Client: Which surface of the target does this minibinder cover? The target is a pyridoxamine 5'-phosphate oxidase family protein from Streptomyces, and the binder has 81 residues.

Target sequence: MVQNNAFRALDRQECIGLLAKVPVGRVVYTRQALPAVLPVNFALDTDASVLLCTSATSDLVRAIDGSVVAFEGDEFDPVTRSGWSVVVTGRAAVVTDPAEHERLSRSGPGSWMPMRDEVFVRIASEVISGRELIGARAAL

Starting binder: SEYERGIEEVKKMIREIEKEFPGFVRIEAIDYNGTVLIIVNVNLKGMSEETEKQLKERLSELLDLADDLGLDFLVIPFKRN

In silico complex, binder last:
């Protein structure tokens, strides 16, 4: 097998900086004893935790509140064959503090179009890792 | 069923909104994990403040209906050609 690109491991600060550049990521969790993946709007809080916005009645909230989950963000350019992927693993918890809820309503994920009865979930950035794909050989 | 009628109402409203705001919004209702996921893509390029306000009012109606049905959704505002 021939490697066409180079992978570089990203440090925590690089991972955080890259995640901040995309508006959508994927929550990876367990649903009915099987792995599940749901695309979500997200934002990073100042402590690099991942913030999600969803509905109070969402099956996602019930599945992940109090559980360890993974969150993945990425961006790839198929022309240059380059990009990155970052995974955050940590415990998810519903944001219950009213002051935090209010702050997130104004400036958090989904604030361009606030939901009725919105719920915010925080995924702690307990483990963060990432890889950069360097397009050392672009297709001619 | 009441759920199935609700889904059809969501799809009808999606078509109406796309016609009302051509070039600014694309909305998909996709089958996902045994339910429906609503994905709203909003192109902010060239959109006036008044058009943005009108779009948000219509999207609020759609997303309230989706929420009543227990659907997940994401809204992706962006600027590009």

Consultant: It covers a largely nonpolar patch of strands, including target V24 and V37 to N41, and a loop running from W112 to D117, mainly with its second helix and third strand. All structures and binding effects here are computed, not measured, and may be mistaken.

Client: What happens with L to A at position 74?

Consultant: Binder L74, on the third strand, rests against target V24, P39, V40 and N41. The mutant is a poorer predicted binder, so the starting design remains the parent, the best so far, on which each mutant is built and against which it is judged. The mutant cannot be placed reliably on the target, but alanine is plausibly too small to cover that patch.

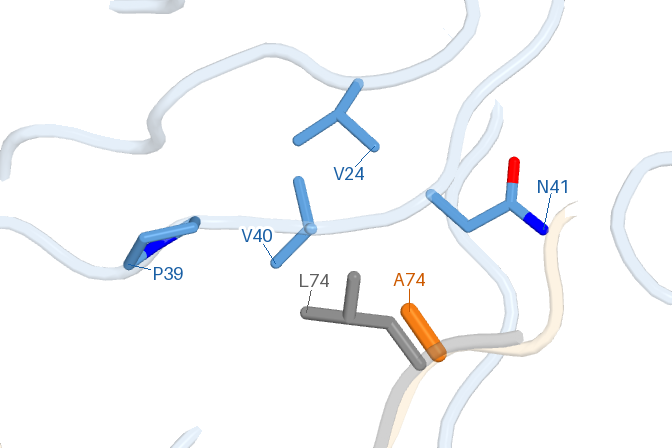
L to A at position 74, with the old side chain gray, the new one orange, and target V24, P39, V40 and N41 blue. Throughout, dashed lines are the polar contacts of just the one model drawn; a bond that most other predictions lack is treated as absent in the text.

Client: And D to E at position 67?

Consultant: Binder D67, on the second helix, hydrogen-bonds to target S55 and forms a salt bridge with R116, close to the like charge of D117. Predicted affinity rises sharply, and this becomes the parent. E67 keeps the S55 bond and reaches the backbone of target R116 and D117, while its own backbone bonds to T57. The extra methylene probably supplies the reach. Elsewhere, binder L37 meets target P39.

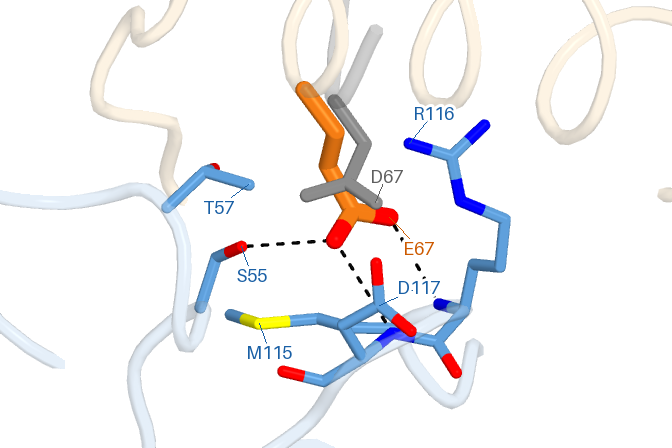
D to E at position 67, with target S55, T57, R116 and D117.

Client: What about E to R at position 67?

Consultant: This replaces the glutamate bonded to target S55 and the loop backbone. The change is expected to hurt and is dropped. Arginine forms a salt bridge with target D117, but sits near the positive R116 and loses those hydrogen bonds, which seem worth more than the new charge pair.

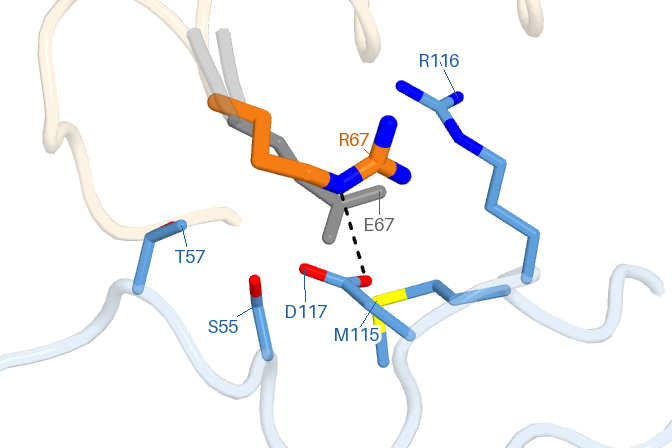
E to R at position 67, with target S55, T57, R116 and D117.

Client: Suppose we combine S to H at position 60, E to F at position 67 and G to F at position 70?

Consultant: Binder S60 only grazes target M113, G70 grazes T57, and E67 holds its bonds around target S55 and R116. The calculation strongly disfavors this mutant. H60 bonds to the backbone of target P114, F67 lies against T57 and R116, and F70 finds no lasting partner. Losing the glutamate's bonds is a likely cost, though the three changes cannot be separated.

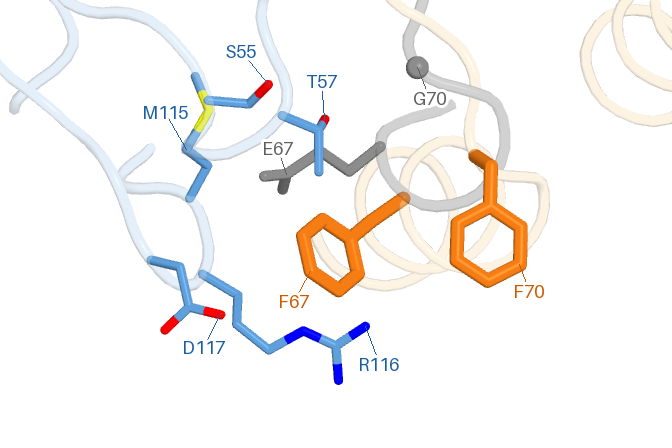
E to F at position 67 and G to F at position 70, with target S55, T57 and R116.

Client: How does L to Q at position 74 fare?

Consultant: The parent's leucine still covers target V24, P39, V40 and N41. Predicted affinity falls steeply. Glutamine touches V40 and bonds to the backbone of target N41 and C53, but leaves V24 and P39. In this pose, the new bonds apparently do not repay the lost nonpolar contact and the cost of stripping water from an amide.

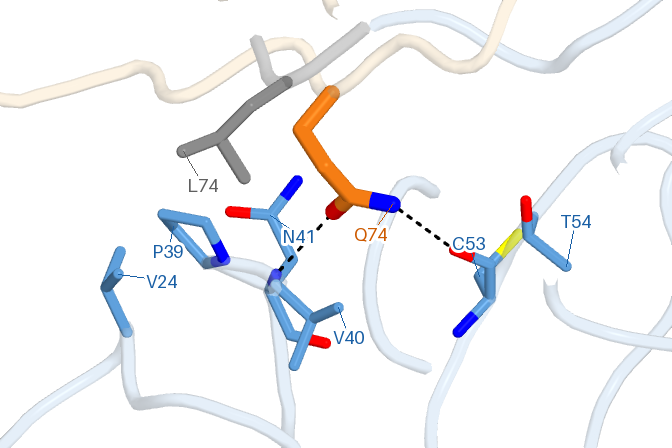
L to Q at position 74, with target V24, P39, V40, N41 and C53.

Client: And N to G at position 33?

Consultant: Binder N33, in a loop, bonds through its backbone to target R31. Predicted affinity is essentially unchanged, and the parent stays. Glycine makes the same bond, which needs no side chain.

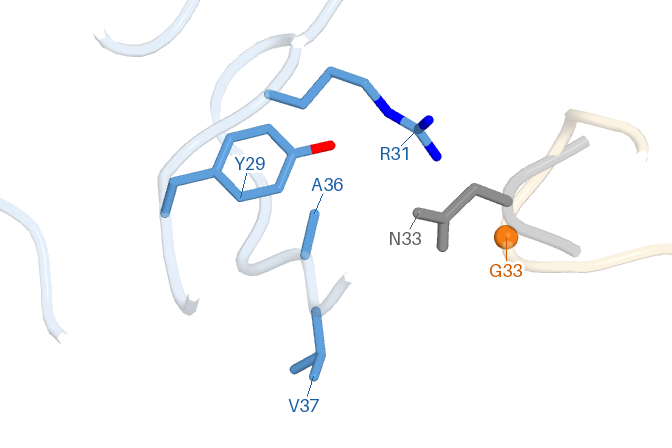
N to G at position 33, with target Y29, R31, A36 and V37.

Client: What does L to R at position 37 do?

Consultant: Binder L37, on the second strand, touches target P39. The change is predicted to destabilize the complex greatly. Arginine lies against target L38 instead, and binder E67 loses its hold on target S55. A long, charged side chain probably suits this nonpolar patch badly and disturbs the fit further away.

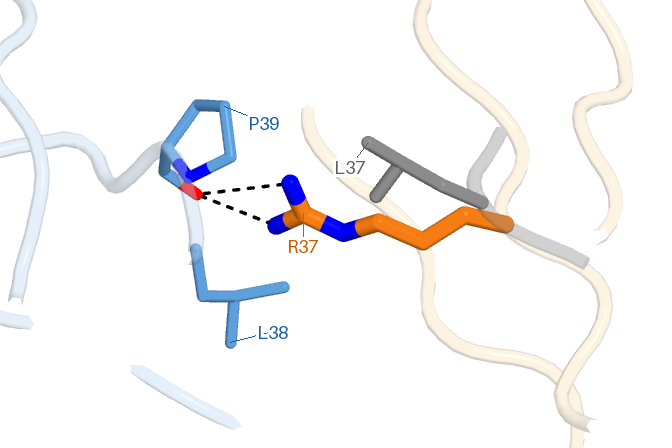
L to R at position 37, with target L38 and P39.

Client: What about E to V at position 52?

Consultant: Binder E52, on the second helix, both touches and hydrogen-bonds to target W112. This mutant is a much poorer predicted binder. Valine still touches the tryptophan but cannot make the bond, and binder K56 loses its own bond to the W112 backbone. Those polar losses may outweigh the contacts gained elsewhere.

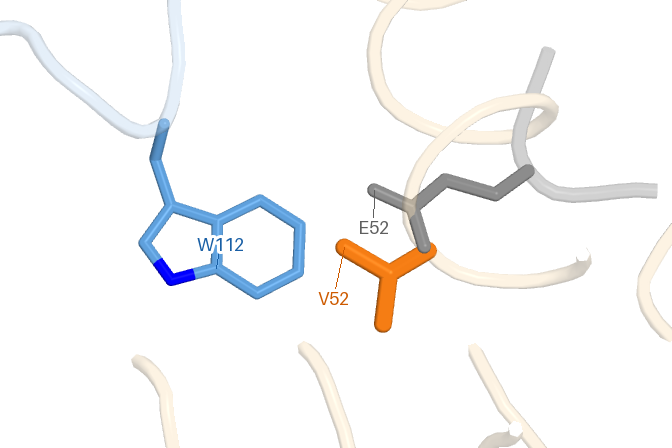
E to V at position 52, with target W112.

Client: And M to K at position 13, I to V at position 39 and L to Q at position 74 together?

Consultant: Binder M13 and I39 have no consistent contact with the target, while L74 sits on the patch around target V24 and P39. The set is expected to hurt badly. K13 and V39 stay out of the interface, Q74 again bonds to the backbone of target N41 and C53, and binder Y32 and L37 come off target P39. The glutamine was strongly disfavored alone, so it could account for this.

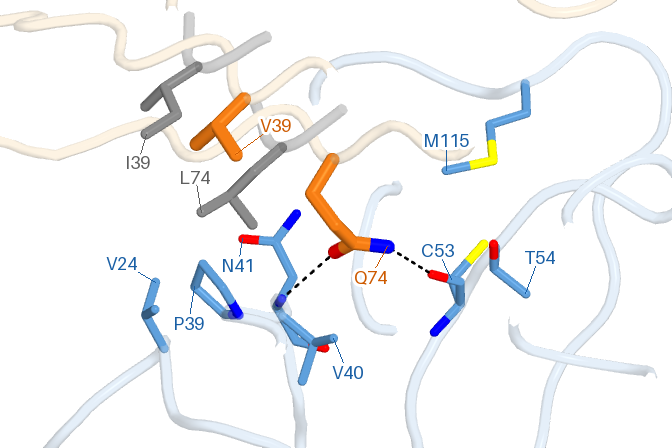
L to Q at position 74 and I to V at position 39, with target V24, P39, N41 and C53.

Client: What of E to S at position 67, L to Q at position 74 and V to P at position 75?

Consultant: Binder E67 bonds to target S55 and the loop backbone, and L74 covers the nonpolar patch. Binder V75 touches target W112 and M113 and makes a backbone bond to N41. The calculation favors this mutant, which becomes the parent.

The binder shifts on the target. S67 bonds to target S55 and D117, Q74 touches L38 and bonds to T54 and S58, and P75 only brushes the surface. Binder V40 now meets target M113, and binder S60 bonds to the backbone of target P114. Proline has no backbone NH, so it may release the strand from N41 and let the glutamine find other partners. That is an inference, and the gain belongs to the combination.

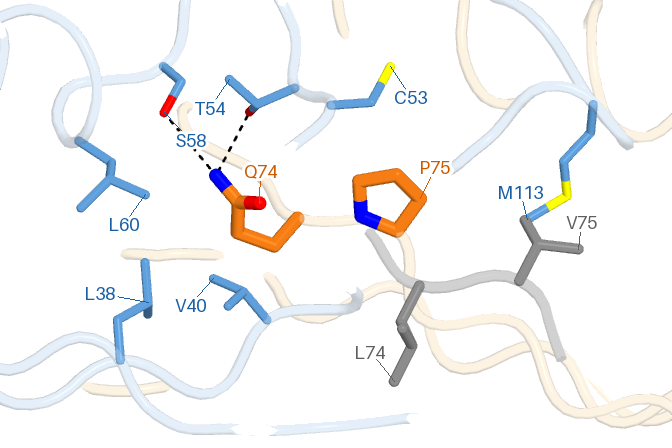
L to Q at position 74 and V to P at position 75, with the old binder laid onto the new pose beside target L38, T54, S58 and M113.

Client: How about P to L at position 77?

Consultant: In the new parent, P77 on the third strand touches target N41 and M113. The change is predicted to stabilize the complex and is carried forward. L77 lies against target W112 and M113 and makes a backbone bond to N41. Leucine brings a backbone NH and a larger nonpolar side chain, and both probably contribute, even though binder E52 and S67 lose their bonds to target W112 and S55, respectively.

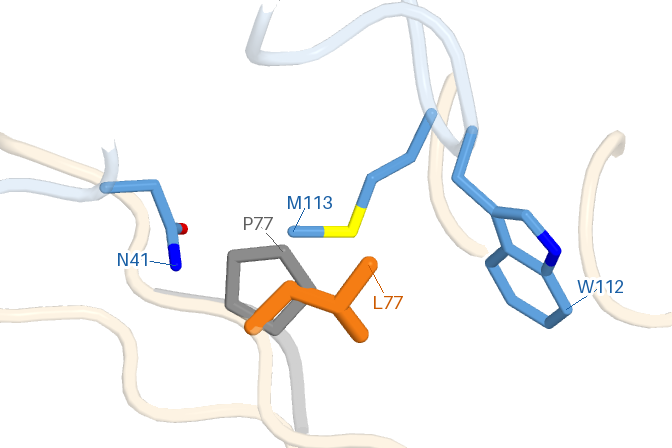
P to L at position 77, with target N41, W112 and M113.

Client: And T to Q at position 35?

Consultant: Binder T35, on the second strand, contacts target L38. The calculation has no real preference, so threonine stays. Glutamine touches target R31 instead, apparently an even trade.

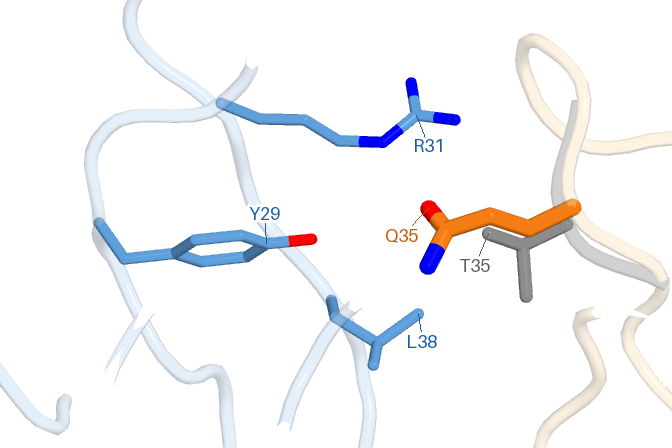
T to Q at position 35, with target Y29, R31 and L38.

Client: What comes of L to F at position 59, F to N at position 73 and K to R at position 79?

Consultant: Binder L59 touches target W112 and M113, F73 touches S55 and M115, and K79 touches W112. Predicted affinity drops a long way. No dependable arrangement of the complex emerges, so contacts cannot explain the result. Crowding at 59 or losing the ring at 73 are possibilities only.

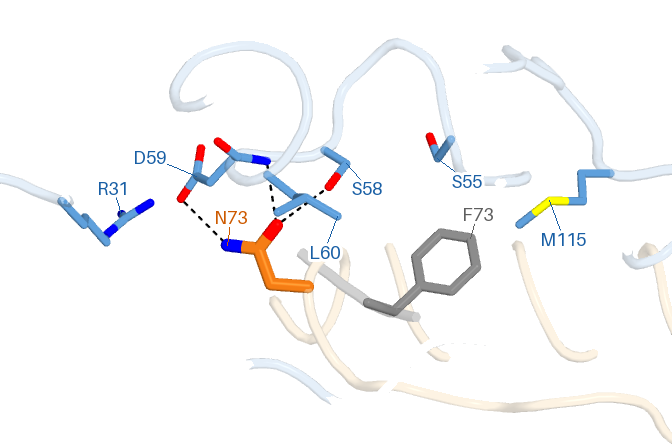
F to N at position 73, with target S55, S58, D59 and M115.

Client: Suppose we take S to E at position 67, Q to F at position 74 and I to L at position 76?

Consultant: Binder S67 bonds to target D117, and I76 touches P39. Binder Q74 lies against target L38 and V40, bonding to T54 and the C53 backbone. This mutant is heavily disfavored by the calculation. F74 and L76 add nonpolar contacts, but the glutamine's bonds are gone, and E67 sits near the negative target D117 without its earlier bonds. Repulsion and lost polar pairing may both matter, although neither is isolated.

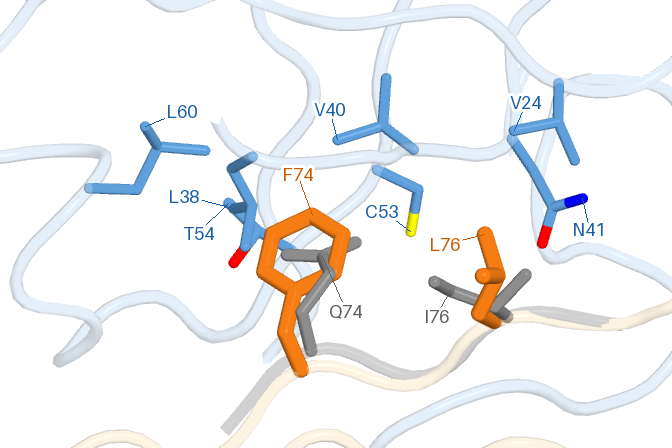
Q to F at position 74 and I to L at position 76, with target V24, L38, V40, T54 and L60.

Client: What about S to T at position 60?

Consultant: Binder S60 bonds to the backbone of target P114. Predicted affinity holds about level, and serine is kept. Threonine makes the same bond, presumably because it also offers a hydroxyl.

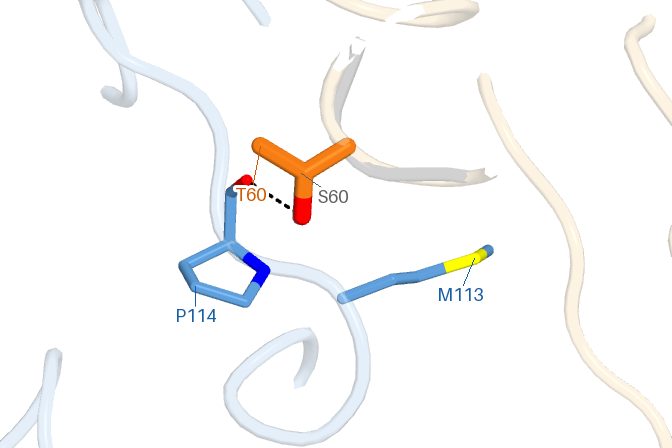
S to T at position 60, with target M113 and P114.

Client: And D to F at position 68?

Consultant: Binder D68, on the second helix, forms a salt bridge with target R116. The change is expected neither to help nor to hurt, and is not kept. Phenylalanine makes no lasting contact, which suggests the bridge adds little, as is common for charge pairs exposed to water.

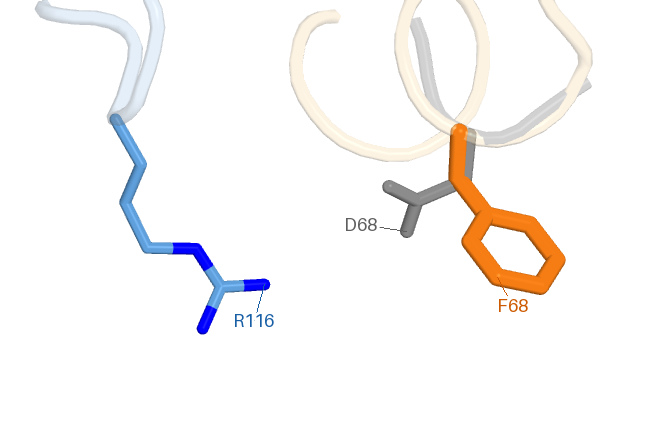
D to F at position 68, with target R116.

Client: How does D to E at position 68 compare?

Consultant: It starts from the same aspartate paired with target R116. The mutant is about as good a predicted binder as the parent, which stays. Glutamate preserves the salt bridge, and its extra length seems to bring nothing.

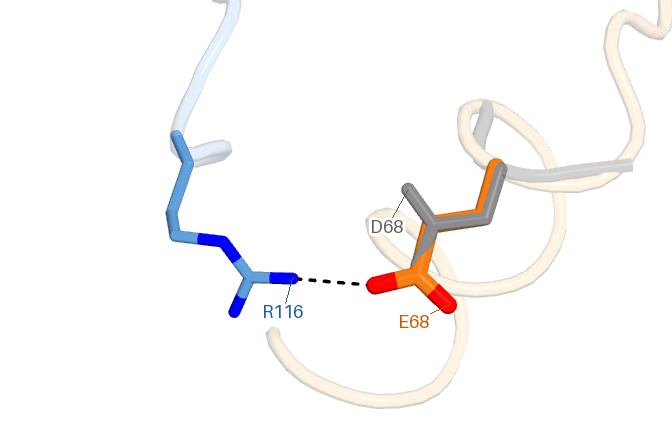
D to E at position 68, with target R116.

Client: What about Y to R at position 3, G to N at position 6 and M to F at position 13?

Consultant: All three lie on the binder's first helix, without persistent target contacts. The calculation is indifferent, and the parent stands. The new side chains also stay clear of the target, which probably explains it.

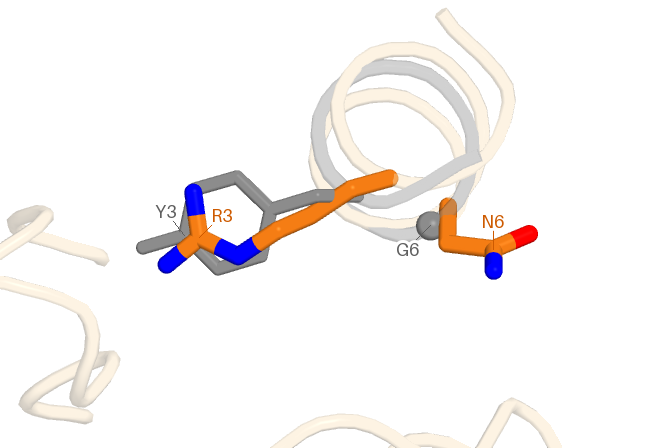
Y to R at position 3 and G to N at position 6, with no target residue near enough to draw.

Client: Which design comes out best overall?

Consultant: The one carrying D to S at position 67, L to Q at position 74, V to P at position 75 and P to L at position 77. It is a far better predicted binder than the start, and its interface is modelled with confidence.

Final binder: SEYERGIEEVKKMIREIEKEFPGFVRIEAIDYNGTVLIIVNVNLKGMSEETEKQLKERLSELLDLASDLGLDFQPILFKRN

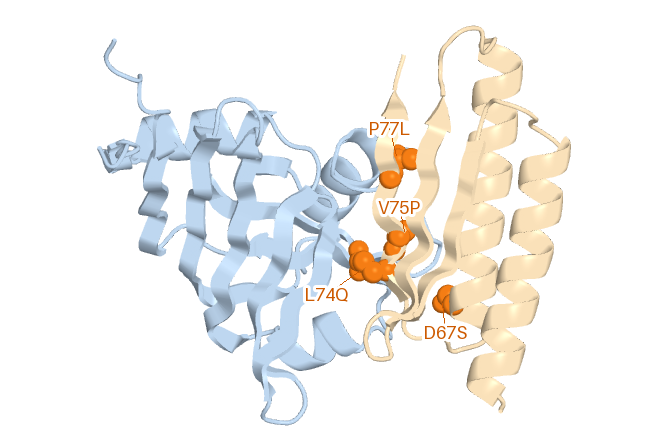
The final complex, with the target pale blue, the binder pale orange and side chains that differ from the start as orange spheres.

Client: So what does this target want from a binder?

Consultant: The predictions favor nonpolar cover over two areas. Target W112, M113 and M115 are met by binder V40, V42, L59, L63, F73 and L77, with E52, K56 and K79 also against the tryptophan. Target V24, L38 and P39 are covered by binder Y32, I76 and F78. They also favor a backbone bond from the third strand to target N41, which leucine at binder position 77 supplies and proline does not.

The preferred polar groups depend on the pose. The original pose favors glutamate at binder position 67 and leucine at 74. The shifted one, reached together with proline at 75, favors a set with serine at 67 bonding to target D117 and glutamine at 74 bonding to C53 and T54. Either serine or threonine serves at binder position 60, and positions 33, 35, 68 and the first helix tolerate the changes made there on their own.

In the original pose, the predictions argue against arginine at binder position 37 or 67, valine at 52, and alanine or a lone glutamine at 74. In the shifted pose, they disfavor the joint changes at 59, 73 and 79, and the set that puts glutamate beside target D117 with phenylalanine at 74 and leucine at 76. A side chain favored in one pose needs judging afresh when the binder moves.